Mutations in a minibinder against a Thorarchaeota DUF4406 protein

The target was a DUF4406 domain-containing protein from Candidatus Thorarchaeota: MKSMKIYVAGPYSGSTLEEIQENVRRAMEAGLKIWKKGHFPYIPHLTHWPDMLARELEIEMDWEDYMNWHAPWVDHCDALFLLAESKGALLEYNRVKKDGKLVFHTLEEIPSVERALTWAQDCISDDI

The starting design was a 63-residue minibinder: MTSEERFDALLAEYEEVFEEEAATGSPSFQRALRALRNYRRTPEGKSEMLSAMQIAMWDAGNQ

Predicted starting complex, target first:
């Protein structure tokens, strides 16, 4: 089984900063577990901190701006993990399904693979 | 446990993983590990650190 690039789709928005940051934390937890299974996660929720900076700089960013930010990354991924449903997550999920890519609904569905990669010292020395 | 403490606990788990990858000699993970250990606790500092983390994982995925 080959390692996959997996997009983490899930809710971000909340009525309080604490709710937003909880959603980000859950997405980061999923990303870590996906990495530990031998895959490469993209965690769109990490734009939370660029968004806080944009607010400090009085740069307008809305929901559609972030959906457009993430769309190329959705397309670049091999699969999608649906952490939980939200309007944005379902749009991304449906896009990945329409492209014929794998979608996962639980972490247990995601197969564990061995990255056979220890950065071999012999290989590195040949490239000096 | 506060939201910030939960974030720090999660970053500690990421750091452990990144230590393993950096020990194999990966420059991207070595940079990400330094960022995880030294970031400023501002939105800008967190953004820079998390970008380094995501870049390292993407570099690994572009084999």
């Amino acid at each position: 089984m080959k390692s996959m690039k997996i997009y983490v789709a899930g809710p971000y928005s909340g009525s309080t900063l604490e709710e937003i940051q909880e959603n980000v934390r859950r997405a980061m937890e999923a990303g870590l577990k996906i990495w530990k299974k031998g895959h490469f996660p993209y965690i769109p929720h990490l734009t939370h901190w660029p968004d806080m900076l944009a607010r400090e700089l009085e740069i307008e960013m809305d929901w559609e701006d972030y959906m457009n930010w993430h769309a190329p990354w959705v397309d670049h991924c091999d699969a999608l993990f649906l952490l939980a449903e939200s309007k944005g997550a379902l749009l991304e999920y449906n896009r990945v399904k329409k492209d014929g890519k794998l979608v996962f609904h639980t972490l247990e569905e995601i197969p564990s693979v061995e990255r056979a990669l220890t950065w071999a010292q012999d290989c590195i020395s040949d490239d000096i | 446990m506060t939201s910030e403490e939960r974030f720090d606990a999660l970053l500690a788990e990421y750091e452990e993983v990144f230590e393993e990858e950096a020990a194999t000699g990966s420059p991207s993970f070595q940079r990400a590990l330094r960022a995880l250990r030294n970031y400023r606790r501002t939105p800008e500092g967190k953004s820079e650190m998390l970008s380094a983390m995501q870049i390292a994982m993407w570099d690994a995925g572009n084999q």

The site was largely helical and rich in aromatics. The binder's first helix ran from a charged patch at target Glu18, Glu22 and Arg25, across Met28 and Leu32, to Trp35. Its third helix stretched from target Trp49 past Tyr42 to Trp73, while its second helix and the preceding loop lay near target Trp35 and Trp119.

All structures were computed, and binding changes reflect how a structure prediction model rated each interface, not measurements. Each variant was made from the best design so far, called the parent sequence.

Variant 1. Mutating binder Leu11 to Tyr gave a much poorer predicted binder. The leucine, on the first helix, had only grazed target Met28, and with tyrosine the binder could not be placed reliably. The ring may have been too bulky for this spot.

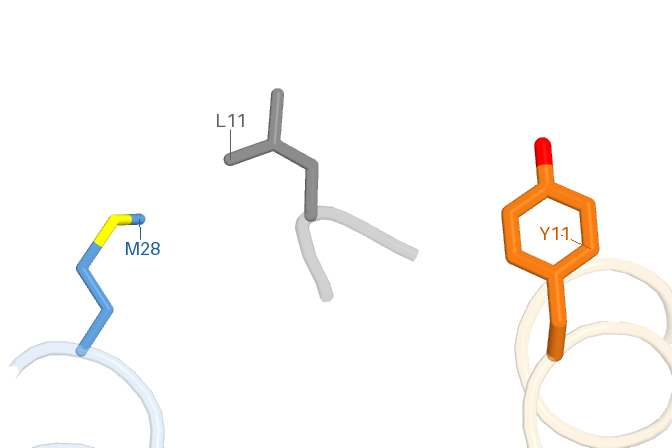
Leu11 to Tyr overlaid on the parent pose near target Met28, with the old side chain gray, the new one orange and target residues blue. Throughout, dashed lines are the polar contacts of just the one model drawn; some don't hold up in repeat predictions, and the text doesn't count them.

Variant 2. Binder Ser3 to Pro was predicted to diminish binding sharply. The serine had hydrogen-bonded to target Glu18 and Gln21, and no dependable complex emerged without it. Proline lacks both a hydroxyl and a backbone NH, so it plausibly disturbed this polar anchor at the start of the first helix.

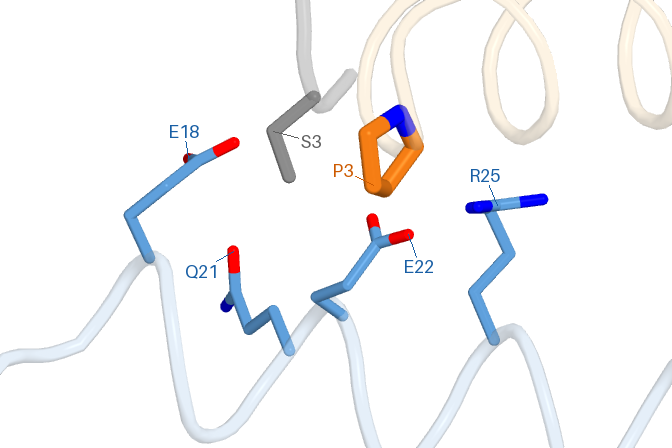
Ser3 to Pro overlaid on the parent pose, with target Glu18, Gln21, Glu22 and Arg25.

Variant 3. Together, binder Gly25 to Val, Pro27 to Ala and Pro43 to Gly made a far poorer predicted binder. Gly25 had brushed target Trp119, Pro27 had rested against that ring, and Pro43 had met target Met52. The new docking was uncertain. Glycine and proline shape turns and helix starts, so the backbone may have suffered, but no single mutation could be blamed.

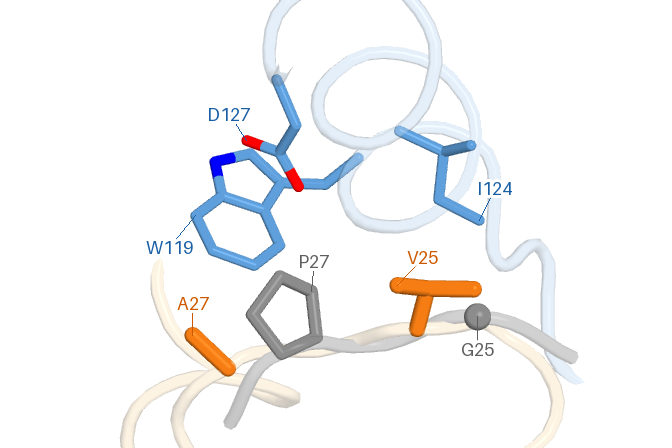
Gly25 to Val and Pro27 to Ala, with target Trp119, Ile124 and Asp127.

Variant 4. Binder Ser3 to Arg, Glu13 to Asp and Met57 to Glu were jointly predicted to diminish binding greatly. Besides the Ser3 hydrogen bonds, the parent sequence had Glu13 against target Leu32 and Met57 against target Trp35 and Pro41. No convincing arrangement remained. A carboxylate on the methionine's nonpolar patch seemed costly, though its effect was not isolated.

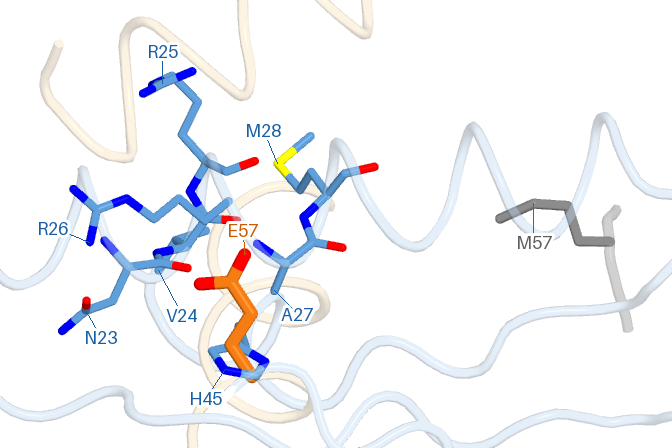
Met57 to Glu overlaid on the parent pose, with target Asn23 through Met28 and His45.

Variant 5. With binder Gly61 changed to Asp, predicted binding fell steeply. This glycine, at the end of the third helix, had made only glancing contact with target Lys5 and Phe40. An aspartate might have paired with the lysine, but the model settled on no clear binding mode.

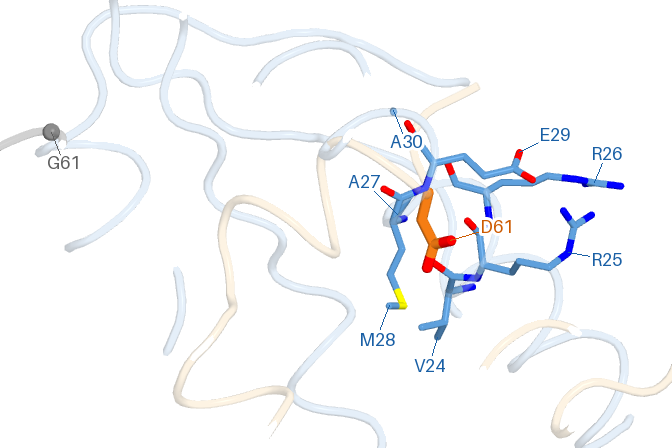
Gly61 to Asp overlaid on the parent pose, with target Val24 through Ala30.

Variant 6. Binder Gln54 to Phe produced a much poorer predicted binder. From the third helix, the glutamine had lain against target Tyr42 and hydrogen-bonded to the backbone of target Ile43. Phenylalanine cannot make that bond, which may be why the complex became ill-defined.

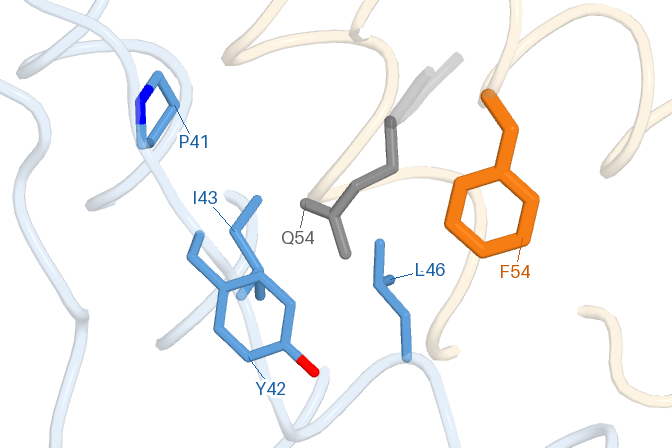
Gln54 to Phe overlaid on the parent pose, with target Pro41, Tyr42, Ile43 and Leu46.

Variant 7. Binder Gly61 to Lys was predicted to diminish binding severely. The light contact with target Lys5 and Phe40 gave way to an uncertain placement. Since both charges had now fared badly here, limited room or a backbone preference for glycine seemed likelier than repulsion alone.

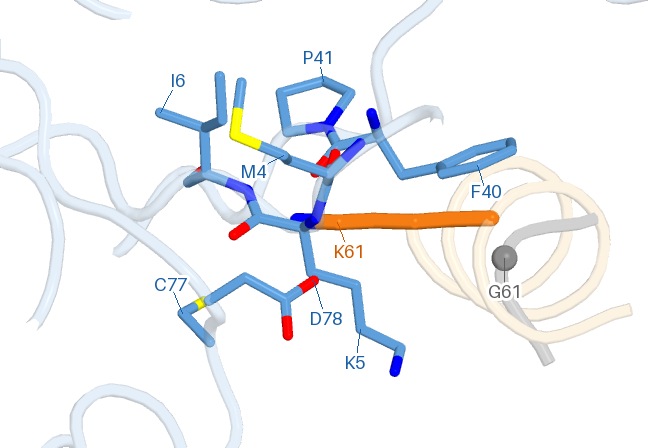
Gly61 to Lys overlaid on the parent pose, with target residues including Lys5, Phe40 and Asp78.

Variant 8. Combining binder Arg6 to Leu, Leu10 to Lys and Ser26 to Lys gave a far poorer predicted binder. Arg6 had formed salt bridges with target Glu18 and Glu22, Leu10 had nestled among target Arg25, Met28 and Glu29, and Ser26 had touched target Trp119. The variant had no trustworthy pose. Removing the ion pairs and charging a packing position could both have contributed.

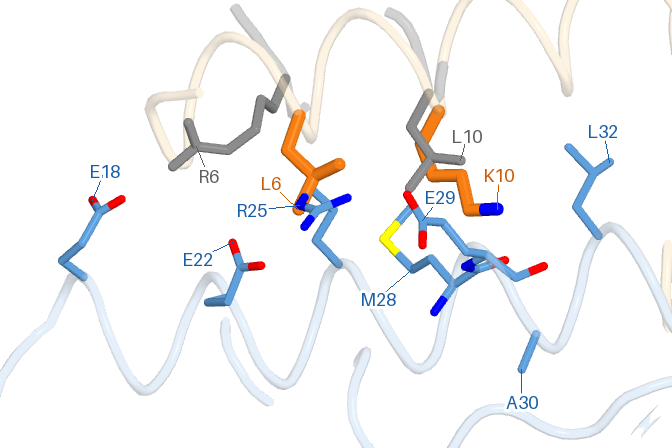
Leu10 to Lys and Arg6 to Leu overlaid on the parent pose, with target residues including Glu18, Glu22, Arg25 and Met28.

Variant 9. Binder Leu11 to Trp greatly diminished predicted binding. Where leucine had skimmed target Met28, tryptophan left the docking unresolved. As with tyrosine, this suggested little room for a large ring, either at the interface or within the binder's own fold.

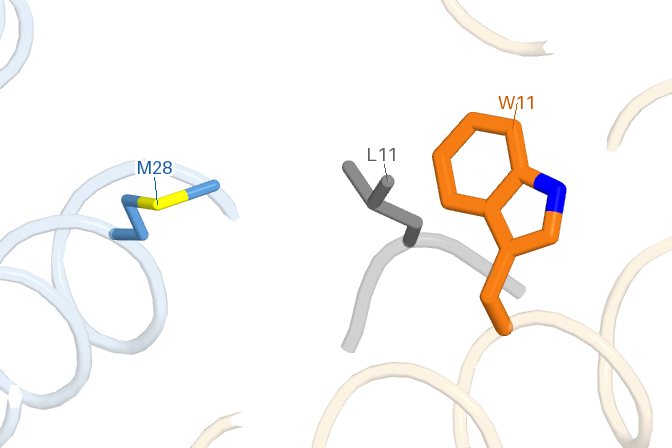
Leu11 to Trp overlaid on the parent pose beside target Met28.

Variant 10. Binder Arg6 to Phe, Thr24 to Val and Lys46 to Ile yielded a much poorer predicted binder. Arg6 had paired with the target glutamates, Thr24 had just reached target Ile124, and Lys46 had leaned on target Trp49. No reliable new contacts could be read. Losing the arginine was a suspect shared with variant 8, but it was never tested alone.

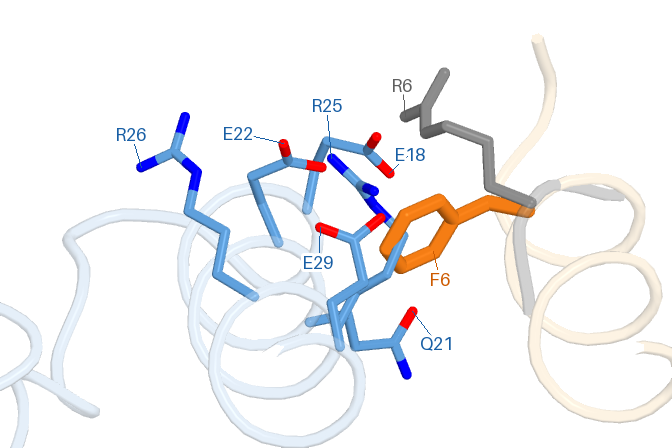
Arg6 to Phe overlaid on the parent pose, with target residues including Glu18, Glu22 and Arg25.

Variant 11. Changing binder Tyr14 to Arg was predicted to diminish binding drastically. Midway along the first helix, the tyrosine had covered target Met28 and Leu32 and hydrogen-bonded to their backbone. With arginine the binder found no secure position, probably because a flexible, charged chain suited that nonpolar surface poorly.

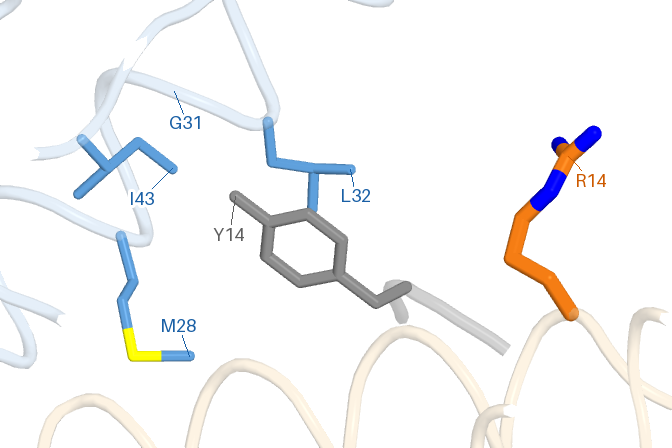
Tyr14 to Arg overlaid on the parent pose, with target Met28, Gly31, Leu32 and Ile43.

Variant 12. Binder Ser3 to Lys made a far poorer predicted binder. Although lysine complements target Glu18 in charge, no credible interface replaced the one in which serine bonded to Glu18 and Gln21. Alongside the proline and arginine variants, this suggested a need for a short polar residue. The starting design was still the parent sequence.

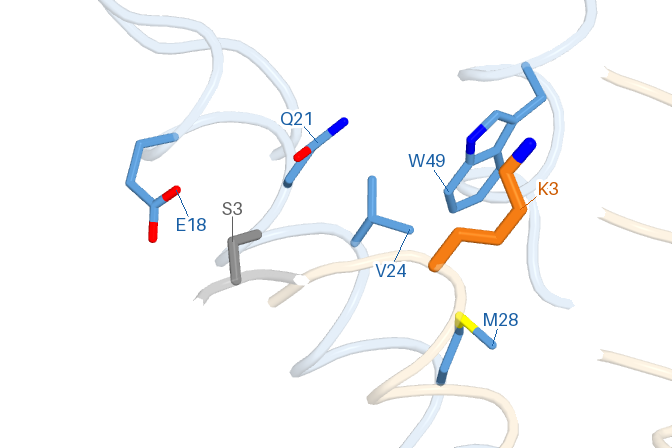
Ser3 to Lys overlaid on the parent pose, with target Glu18, Gln21, Val24, Met28 and Trp49.

Variant 13. Binder Glu21 to Leu was predicted to boost binding. Late in the first helix, the glutamate had lain against target Trp35; leucine kept that contact and also reached target Trp119, plausibly because a nonpolar side chain suited both indoles. Elsewhere, binder Phe29 met target Trp119, Gln54 settled against target Ile43, and Asn62 hydrogen-bonded to target Lys5, while Ala60 left target Trp35. This variant became the parent sequence.

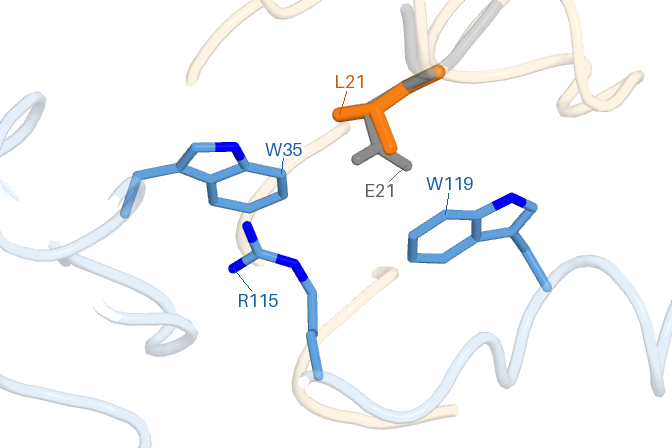
Glu21 to Leu, with target Trp35, Arg115 and Trp119.

Variant 14. Binder Ser51 to His gave a much poorer predicted binder than the new parent sequence. Neither residue at this third-helix position touched the target consistently, and the only gain elsewhere was a hydrogen bond from binder Ser3 to target Gln21. The contacts did not explain the drop.

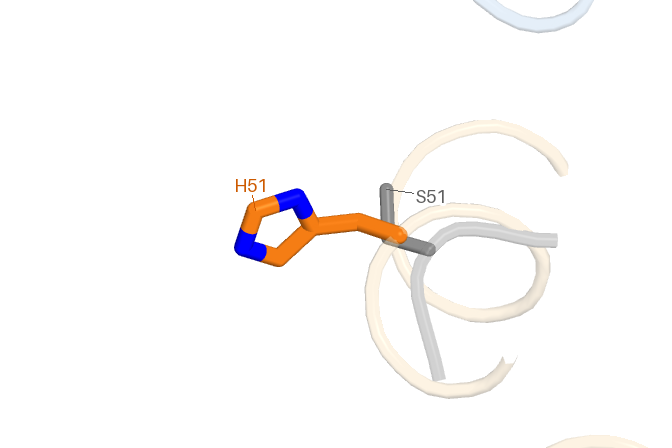
Ser51 to His, with no target residue close enough to be drawn.

Variant 15. Trimming binder Tyr14 to Ala was predicted to diminish binding heavily. A methyl group could supply neither the ring's cover over target Met28 and Leu32 nor the hydrogen bonds to their backbone, and the placement became doubtful. Taken with the arginine result, this pointed to tyrosine as an anchor. Variant 13 remained the parent sequence.

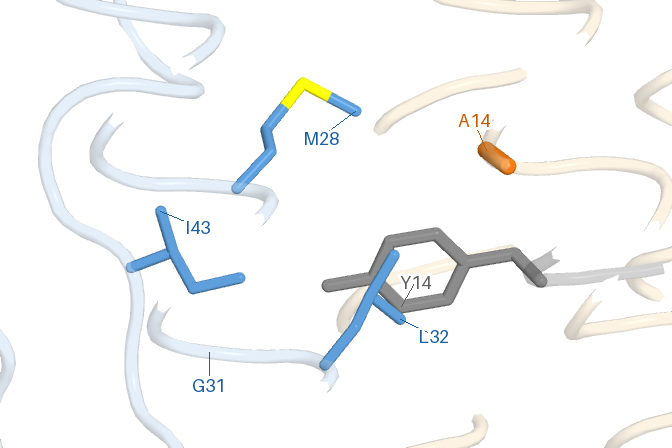
Tyr14 to Ala, with target Met28, Gly31, Leu32 and Ile43.

Variant 16. Binder Leu21 to Glu, Lys46 to Leu and Ser51 to His together made a better predicted binder, and all were kept. The restored Glu21 touched target Trp35 but not Trp119, Leu46 lay on target Trp49 as lysine had, and His51 made no lasting contact. Binder Pro43 gained target Leu53 and Glu56, and binder Glu44 also met Leu53. Meanwhile, binder Phe29 lost target Trp119, and Ser3 lost a hydrogen bond to target Arg25. Leucine may have seated the start of the third helix better on the indole, but it was not isolated, and the similarly nonpolar isoleucine had been part of a poor combination in variant 10. Why His51 was tolerated here remained unclear.

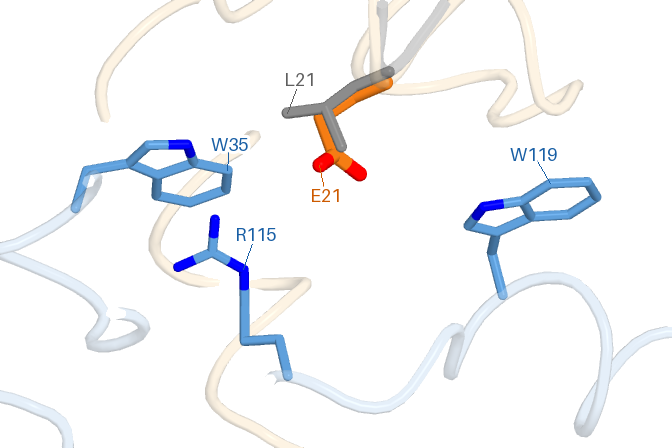
Leu21 to Glu, with target Trp35, Arg115 and Trp119.

The best design overall was variant 16: MTSEERFDALLAEYEEVFEEEAATGSPSFQRALRALRNYRRTPEGLSEMLHAMQIAMWDAGNQ

It was a far better predicted binder than the starting design, with a confidently modelled interface, yet differed from it only by Lys46 to Leu and Ser51 to His.

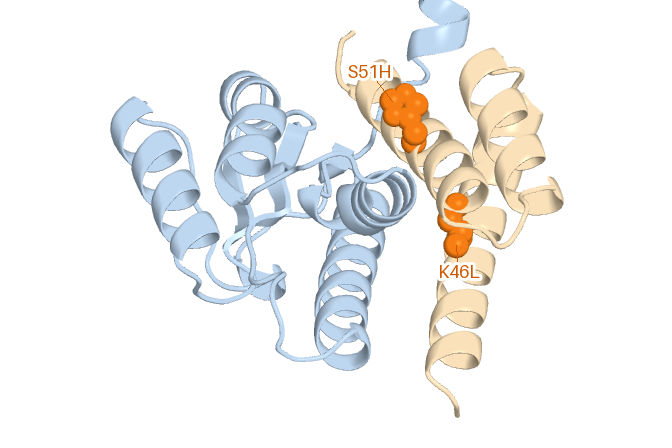
The final complex, with the target pale blue, the binder pale orange and the side chains that differ from the start as orange spheres.

Against this target, the predictions favored nonpolar packing located by well-placed polar groups. On the binder's first helix, that meant a small hydrogen-bonding Ser3 by target Glu18, probably a positive Arg6 by target Glu22 and an aliphatic Leu10 by target Met28, and the ring and hydroxyl of Tyr14 at target Met28 and Leu32. Hydrophobic binder Val17, Phe29 and Met57 gathered around target Trp35. At binder position 21, leucine helped as a single mutation, although the best design carried glutamate.

On the third helix, the favored arrangement put binder Leu46 and Leu50 on target Trp49, the Gln54 amide at the backbone of target Ile43, and the large Trp58 ring among target Tyr42, Trp73 and His76. His51 was favored only in company with Leu46 and Glu21. The predictions argued against large aromatics at binder position 11, phenylalanine at 54, either charge at 61, and the tested replacements for Ser3 and Tyr14. Less certainly, since the mutations came in groups, they also disfavored charging Leu10 or Met57 and altering the glycine and prolines near the helix starts.